# Mutating a nanobody against acylphosphatase

Acylphosphatase, the target: MKRRVHVLVYGRVQGVFFRDFTRRQAHRFGVKGWVRNLMDGSVEIMAEGDEENLKLFLDEVRKGPPLAVVEKLDVEWMDFKGEFLDFRITF

Starting nanobody (both chains numbered sequentially): DVQLQASGGGSVQAGGSLRLSCVASQNVNSFPKVGWYRQVPGSQRERVALIIGDETYYAGSVEGRFTISRDNAKNSIYLQMNNLKPEDSAVYYCRAVKGTRYWGQGTQVTVSS

Backbone model:
């Protein structure tokens, strides 16, 4: 079942290669979308893919890369739109 | 703490229009995500419309009929609801997200056939 998820990641999550980590996990699990830094210090993700693969992807996002400290995720499941061709870092 | 005050609900006949307003106690531009949800008794709240960054997103059942917008000067979020149907009858809630999810109190929309 194809789904979409919007995620806000809070903690020590910028300046720790979080966006590169996220893109690598997205490629690993066949997830498409984007990741970006927000001005409040959080990381924002929009992702589409198979629901099971999205759950695995989110498990990795919750862990974060070695230098990150992920304190909280705001996870919101949304309708699949088929909008994305790859997974990109954006601004 | 953030406070949200929703208004603009009411009764209208099918095919009619209503505009909901939500006034925030803080600058609405500072919220990564703002939106409108609705709930009928006995069901979970369902997403109606979101603004995420500069993009808007709609539930399929309202796309083309509803428009969400934001007025930063008035710290307000709006939902313009056109071509209303009886199945749009619900309590409508505005929501803003910054670290935590903040909910307004509901405003009732009732659409008669």
């Amino acid at each position: 079942m194809k789904r979409r998820v919007h995620v806000l990641v809070y903690g020590r999550v910028q300046g720790v290669f979080f966006r590169d980590f996220t893109r690598r996990q997205a490629h690993r699990f066949g997830v498409k979308g984007w990741v970006r830094n927000l001005m409040d210090g959080s990381v924002e993700i929009m992702a589409e893919g198979d629901e099971e693969n999205l759950k695995l992807f989110l498990d990795e996002v919750r862990k974060g890369p070695p230098l990150a400290v992920v304190e909280k995720l705001d996870v919101e499941w949304m309708d699949f739109k088929g909008e994305f061709l790859d997974f990109r870092i954006t601004f | 703490d953030v406070q949200l005050q929703a208004s603009g609900g009411g009764s209208v006949q099918a095919g009619g229009s209503l505009r909901l307003s939500c006034v925030a106690s803080q600058n609405v531009n500072s919220f990564p995500k703002v939106g409108w949800y609705r709930q009928v008794p006995g069901s979970q709240r369902e997403r109606v419309a979101l603004i995420i960054g500069d993009e808007t997103y709609y539930a399929g059942s309202v796309e083309g009929r509803f428009t969400i917008s934001r007025d930063n000067a008035k710290n307000s979020i709006y939902l313009q609801m056109n071509n209303l149907k009886p199945e749009d009858s619900a309590v409508y809630y505005c929501r803003a997200v910054k670290g935590t999810r903040y909910w307004g109190q509901g405003t009732q929309v009732t659409v008669s056939s």

All structures and binding outcomes here were computed, not measured.

## Tyr57→Trp

Tyr57, in the binder's CDR2, rested against target Met78. The change to Trp was predicted to hurt binding badly. Trp still reached Met78, but binder Glu55 now sat near target Glu83, so the larger ring may have nudged like charges together.

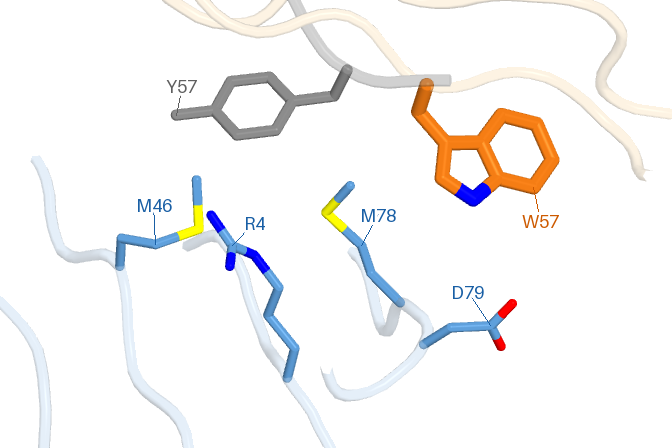
Tyr57→Trp, old side chain gray and new orange, with target Arg4, Met46, Met78 and Asp79 in blue. Throughout, dashed lines are the polar contacts of just the one model drawn; the text goes by what most predictions agree on, which may be fewer bonds.

## Gly99→Leu

In CDR3, the Gly99 backbone hydrogen-bonded to target Tyr10 and Lys72. Relative to the baseline, Leu sharply reduced predicted binding. No reliable bound arrangement emerged, perhaps because this loop needs glycine's small size or flexibility.

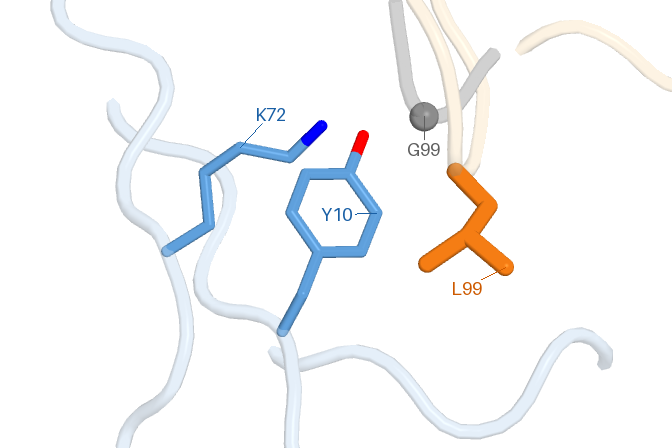
Gly99→Leu beside target Tyr10 and Lys72.

## Ile52→Leu + Tyr57→Ile

Binder Ile52 lay against target His6, and Tyr57 against Met78. With both mutations, predicted binding went far down. The complex could not be modelled confidently, and this mutant alone could not separate their effects.

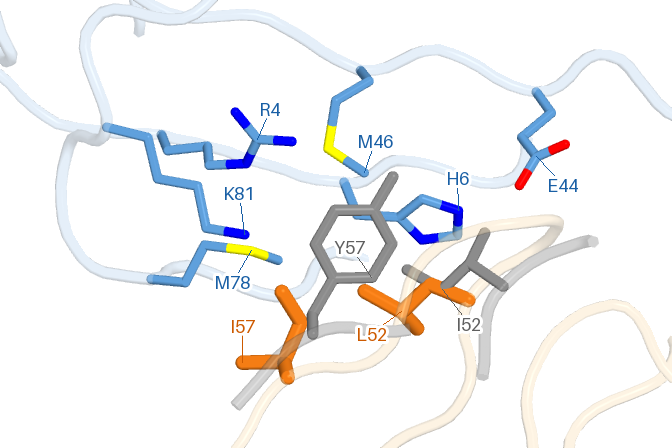
Ile52→Leu + Tyr57→Ile near target His6, Met46 and Met78.

## Lys33→Ser

Lys33 in CDR1 hydrogen-bonded to target His6 and formed salt bridges with Asp74 and Glu76. Once Ser was introduced, the modelled interaction weakened greatly. Ser only grazed His6, and new CDR2 contacts apparently could not replace the lost charge pairing.

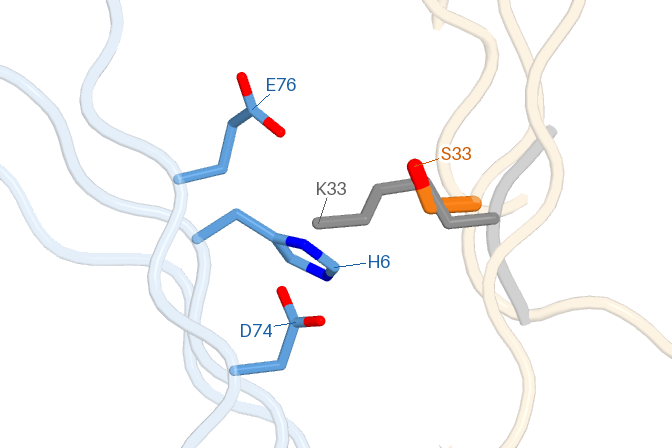
Lys33→Ser with target His6, Asp74 and Glu76.

## Ile52→Leu

This mutant changed only Ile52, the neighbour of target His6. The swap severely hurt predicted binding. The binder had no dependable placement, hinting that isoleucine's β-branched shape mattered beyond its hydrophobicity.

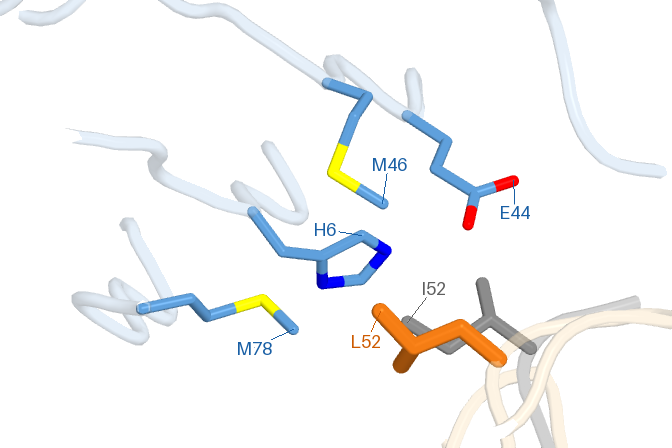
Ile52→Leu among target His6, Glu44, Met46 and Met78.

## Gly99→Ala

Ala added just a methyl where the binder's backbone met target Tyr10 and Lys72. It reduced predicted binding far below the baseline. The docking became uncertain, suggesting that even a minimal side chain disturbs this loop.

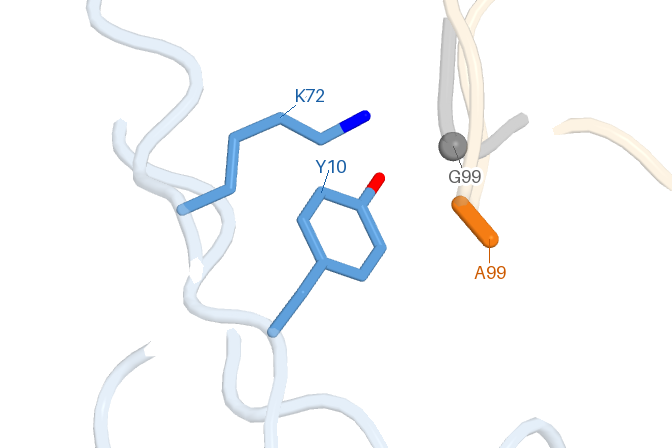
Gly99→Ala next to target Tyr10 and Lys72.

## Gly99→Glu

Here an acid replaced the glycine bonded to target Tyr10 and Lys72. Predicted binding dropped steeply. Glu leaned on Tyr10 and kept the backbone bond to Lys72, but formed no salt bridge. The hydrogen bond to Tyr10 disappeared, as did binder Arg101's to target Val75, possibly because CDR3 shifted.

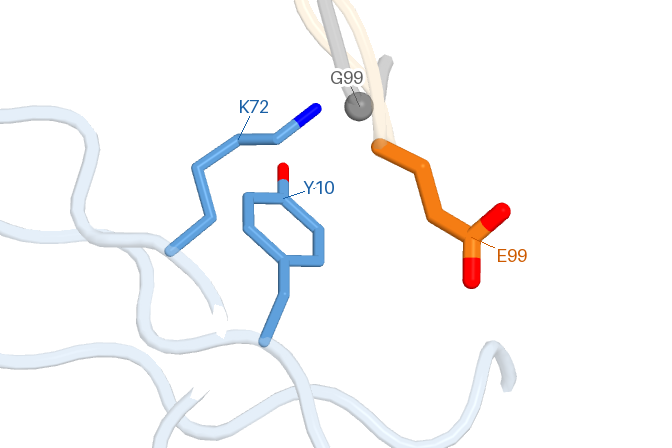
Gly99→Glu with target Tyr10 and Lys72.

## Tyr57→Ile

The binder ring resting on target Met78 was replaced on its own. With Ile in place, the computed interaction became much weaker. Ile still touched Met78, while binder Arg47 no longer did. Other contacts were gained, so the contacts do not readily explain the loss.

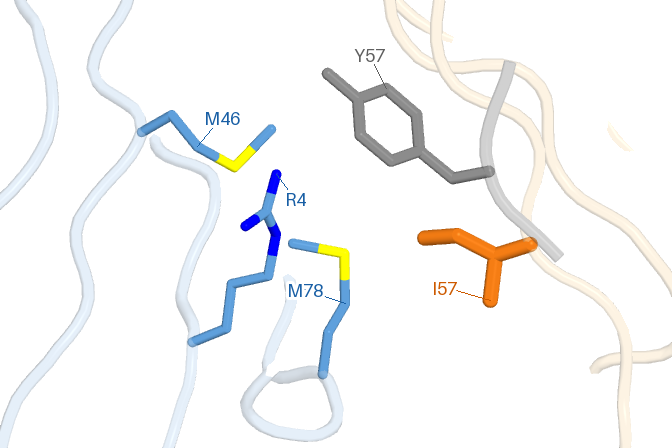
Tyr57→Ile near target Arg4, Met46 and Met78.

## Lys33→Ser + Arg101→Ile

Binder Lys33 paired with target Asp74 and Glu76, while Arg101 held Asp74 and the Val75 backbone. The double change was predicted to hurt binding heavily. No convincing complex formed, plausibly because the acidic strand had lost positive partners.

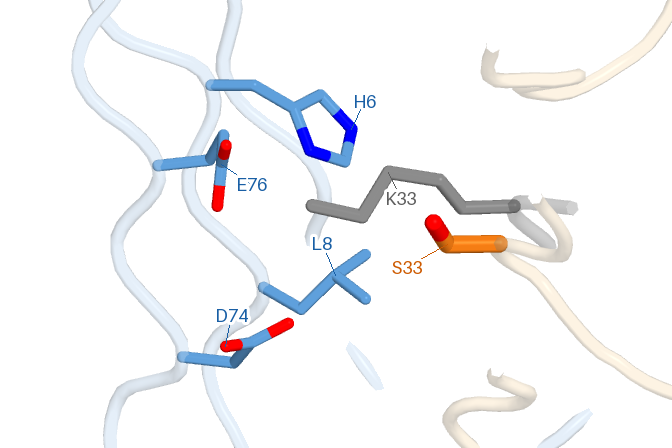
Lys33→Ser facing target His6, Leu8, Asp74 and Glu76.

## Leu50→Asn + Gly99→Asp

Binder Leu50 skimmed target Glu76 and Met78, and Gly99 bonded to Tyr10 and Lys72. Against the baseline, this mutant greatly reduced predicted binding. Asn stayed peripheral, Asp kept only the Lys72 bond, and binder Arg47 lost its bond to the target's Trp77 backbone. Losing glycine could account for the result, though Asn may have contributed.

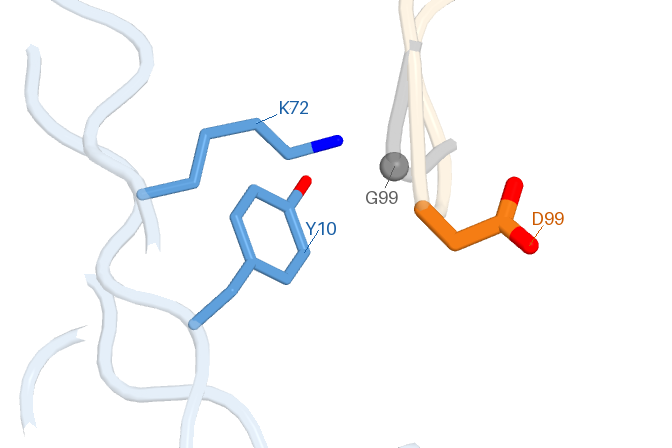
Gly99→Asp beside target Tyr10 and Lys72.

## Gly53→Glu + Tyr57→Leu

Binder Gly53 scarcely reached target Arg36, while Tyr57 covered Met78. With this pair, predicted binding fell a long way. The placement was too uncertain to show any pairing with Arg36. The drop matched the other Tyr57 replacements, but neither mutation was isolated.

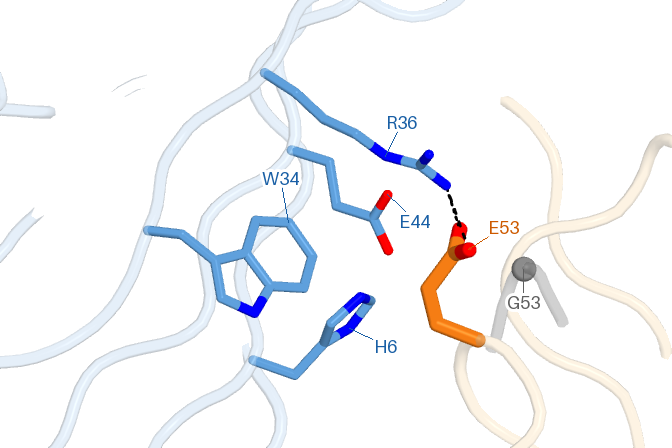
Gly53→Glu near target His6, Trp34, Arg36 and Glu44.

## Leu50→Tyr + Thr100→Glu

Both binder residues made only glancing contact, Leu50 with target Glu76 and Met78, and Thr100 with Lys72. Once they were mutated, the modelled interaction weakened drastically. There was no trustworthy structure to explain it, though crowding by Tyr or extra negative charge near the acidic strand are possibilities.

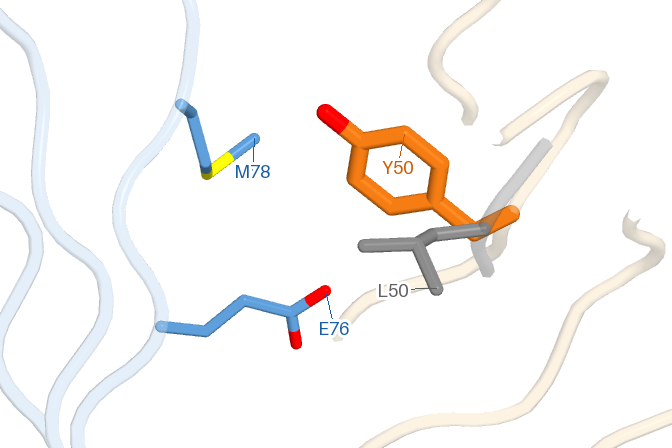
Leu50→Tyr by target Glu76 and Met78.

## Lys33→Arg + Thr100→Gly

Binder Lys33 engaged target His6, Asp74 and Glu76, whereas Thr100 just brushed Lys72. The change helped predicted binding, and this mutant became the baseline.

Arg kept lysine's contacts, added hydrogen bonds to the His6 and Asp74 backbones, and pressed against Glu76. Binder Leu50 also settled onto target Glu76 and Met78, while Gly100 remained marginal. Arginine's broad guanidinium group offers more hydrogen-bond donors with the same charge, which may explain the gain, although a contribution from Gly100 cannot be excluded.

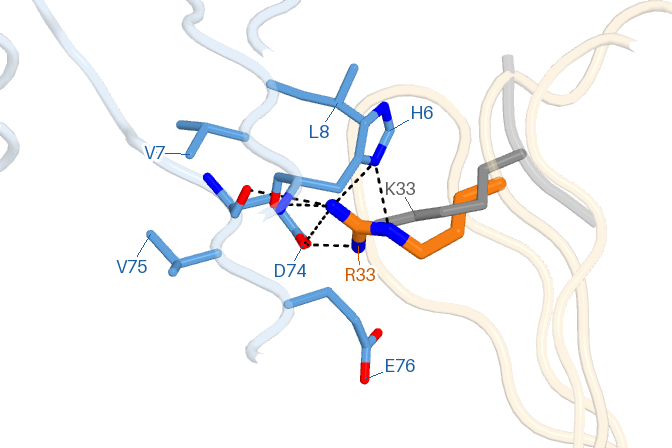
Lys33→Arg with target His6, Asp74 and Glu76.

## Ile52→Lys + Arg95→His

In the new baseline, binder Ile52 nestled among target His6, Met46 and Met78, and Arg95 paired with Glu76. These mutations reduced predicted binding dramatically. No reliable pose was found. Putting a charge among methionines and removing a salt bridge could each be costly.

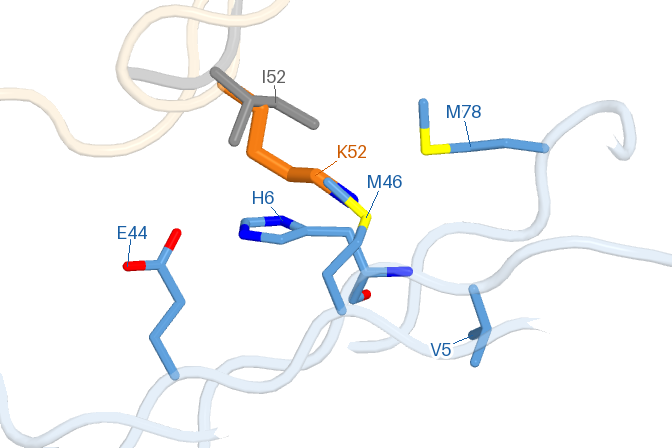
Ile52→Lys, laid onto the earlier design's pose, near target His6, Met46 and Met78.

## Val34→Met

Val34 in CDR1 had no consistent contact with the target. With Met there, predicted binding went up, and the mutation joined the baseline.

Met made no lasting contact either. Elsewhere, binder Glu55 and the Thr56 backbone engaged target Lys81, although Glu55 also approached the like-charged Glu83 and binder Arg47 lost a salt bridge to target Asp79. The benefit was probably indirect, perhaps through internal packing that repositioned CDR2.

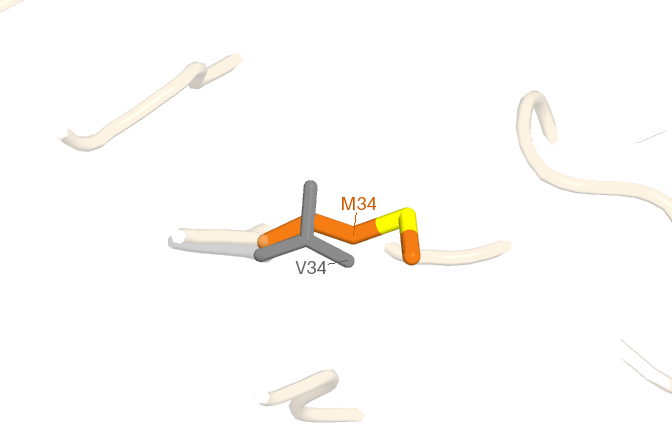
Val34→Met, with no target residue close enough to draw.

## Glu55→Lys

Binder Glu55 paired with target Lys81 but sat near Glu83. Once Lys was introduced, the predicted interaction stayed about as strong, so the baseline kept Glu. Lys paired with Glu83 instead, and binder Arg47 switched its salt bridge from target Glu76 to Asp79. Some CDR2 hydrogen bonds were lost, and the trades seemingly cancelled out.

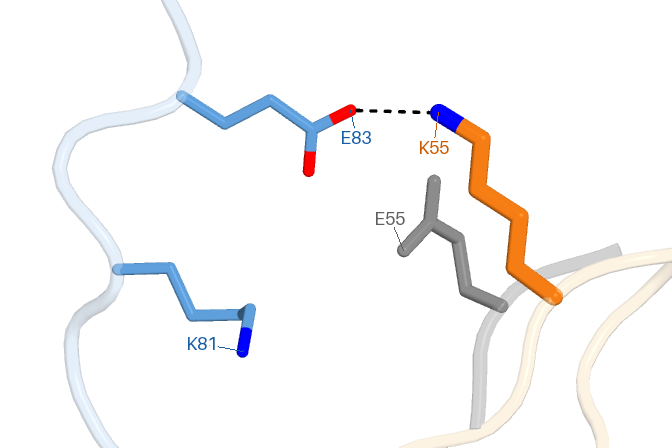
Glu55→Lys with target Lys81 and Glu83.

## Ile52→Val + Arg101→Ala

Binder Ile52 touched target His6, Met46 and Met78, while Arg101 held Asp74, Glu76 and the Val75 backbone. Shortening both hurt predicted binding severely. Val reached only His6, and Ala had no stable contact. Lost packing and lost charge pairing may both have mattered.

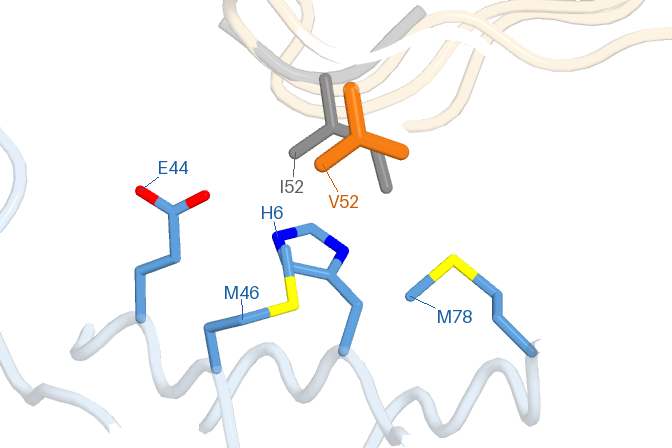
Ile52→Val among target His6, Glu44, Met46 and Met78.

## Arg95→Asn + Lys98→Asn

Binder Arg95 formed a salt bridge with target Glu76, and Lys98 lightly touched Tyr10 and Asp40. Relative to the baseline, this mutant reduced predicted binding. Asn98 stayed peripheral, Asn95 lost touch with the target, and binder Arg33 lost its bonds to the target backbone. A loosened network around Glu76 seems the likelier cause, but the mutations were not tested separately.

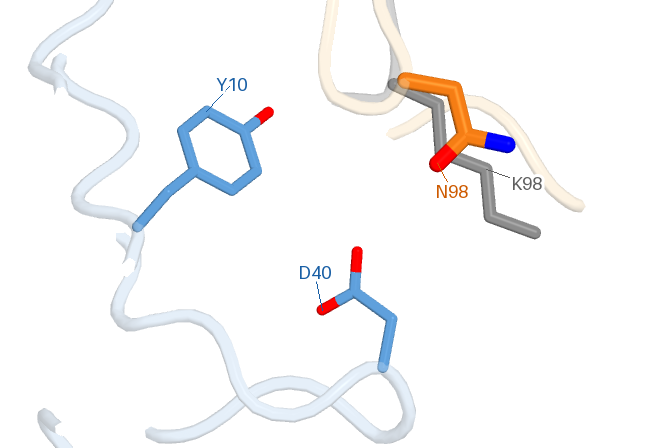
Lys98→Asn near target Tyr10 and Asp40.

## What this target wants from a binder

The best design carried Lys33→Arg + Val34→Met + Thr100→Gly and was predicted to bind far better than the start, with a confidently modelled interface.

Final sequence: DVQLQASGGGSVQAGGSLRLSCVASQNVNSFPRMGWYRQVPGSQRERVALIIGDETYYAGSVEGRFTISRDNAKNSIYLQMNNLKPEDSAVYYCRAVKGGRYWGQGTQVTVSS

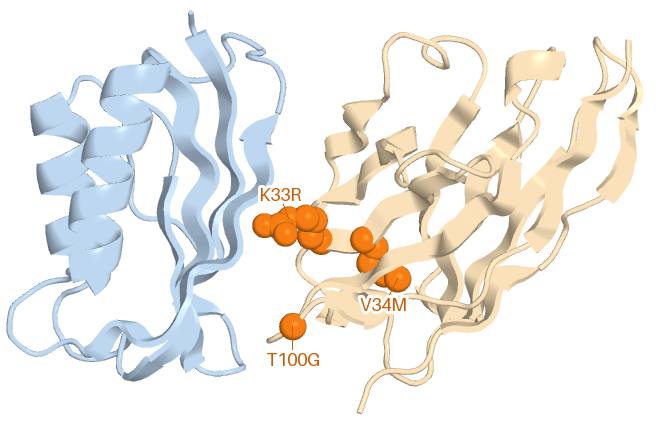
The final complex, target pale blue and binder pale orange, with side chains that differ from the start as orange spheres.

The predictions favor long, positive side chains facing target Asp74 and Glu76. Binder Arg33, Arg47, Arg95 and Arg101 supplied these, and all but Arg95 also hydrogen-bonded to the target backbone. Every mutant that removed the charge at 33, 95 or 101 fared worse.

They also favor closely fitted packing: binder Ile52 against target His6, Met46 and Met78, with Tyr57 and Leu50 on Met78. Even Leu at 52 or Trp at 57 was costly. Binder Pro32 covered target Leu8 and Leu38 but was never varied.

At binder position 99, the predictions favor glycine, with its backbone bonded to target Tyr10 and Lys72, over every side chain tried. Position 55 accepted either charge, and Met34 suggests that residues outside the interface are also worth exploring.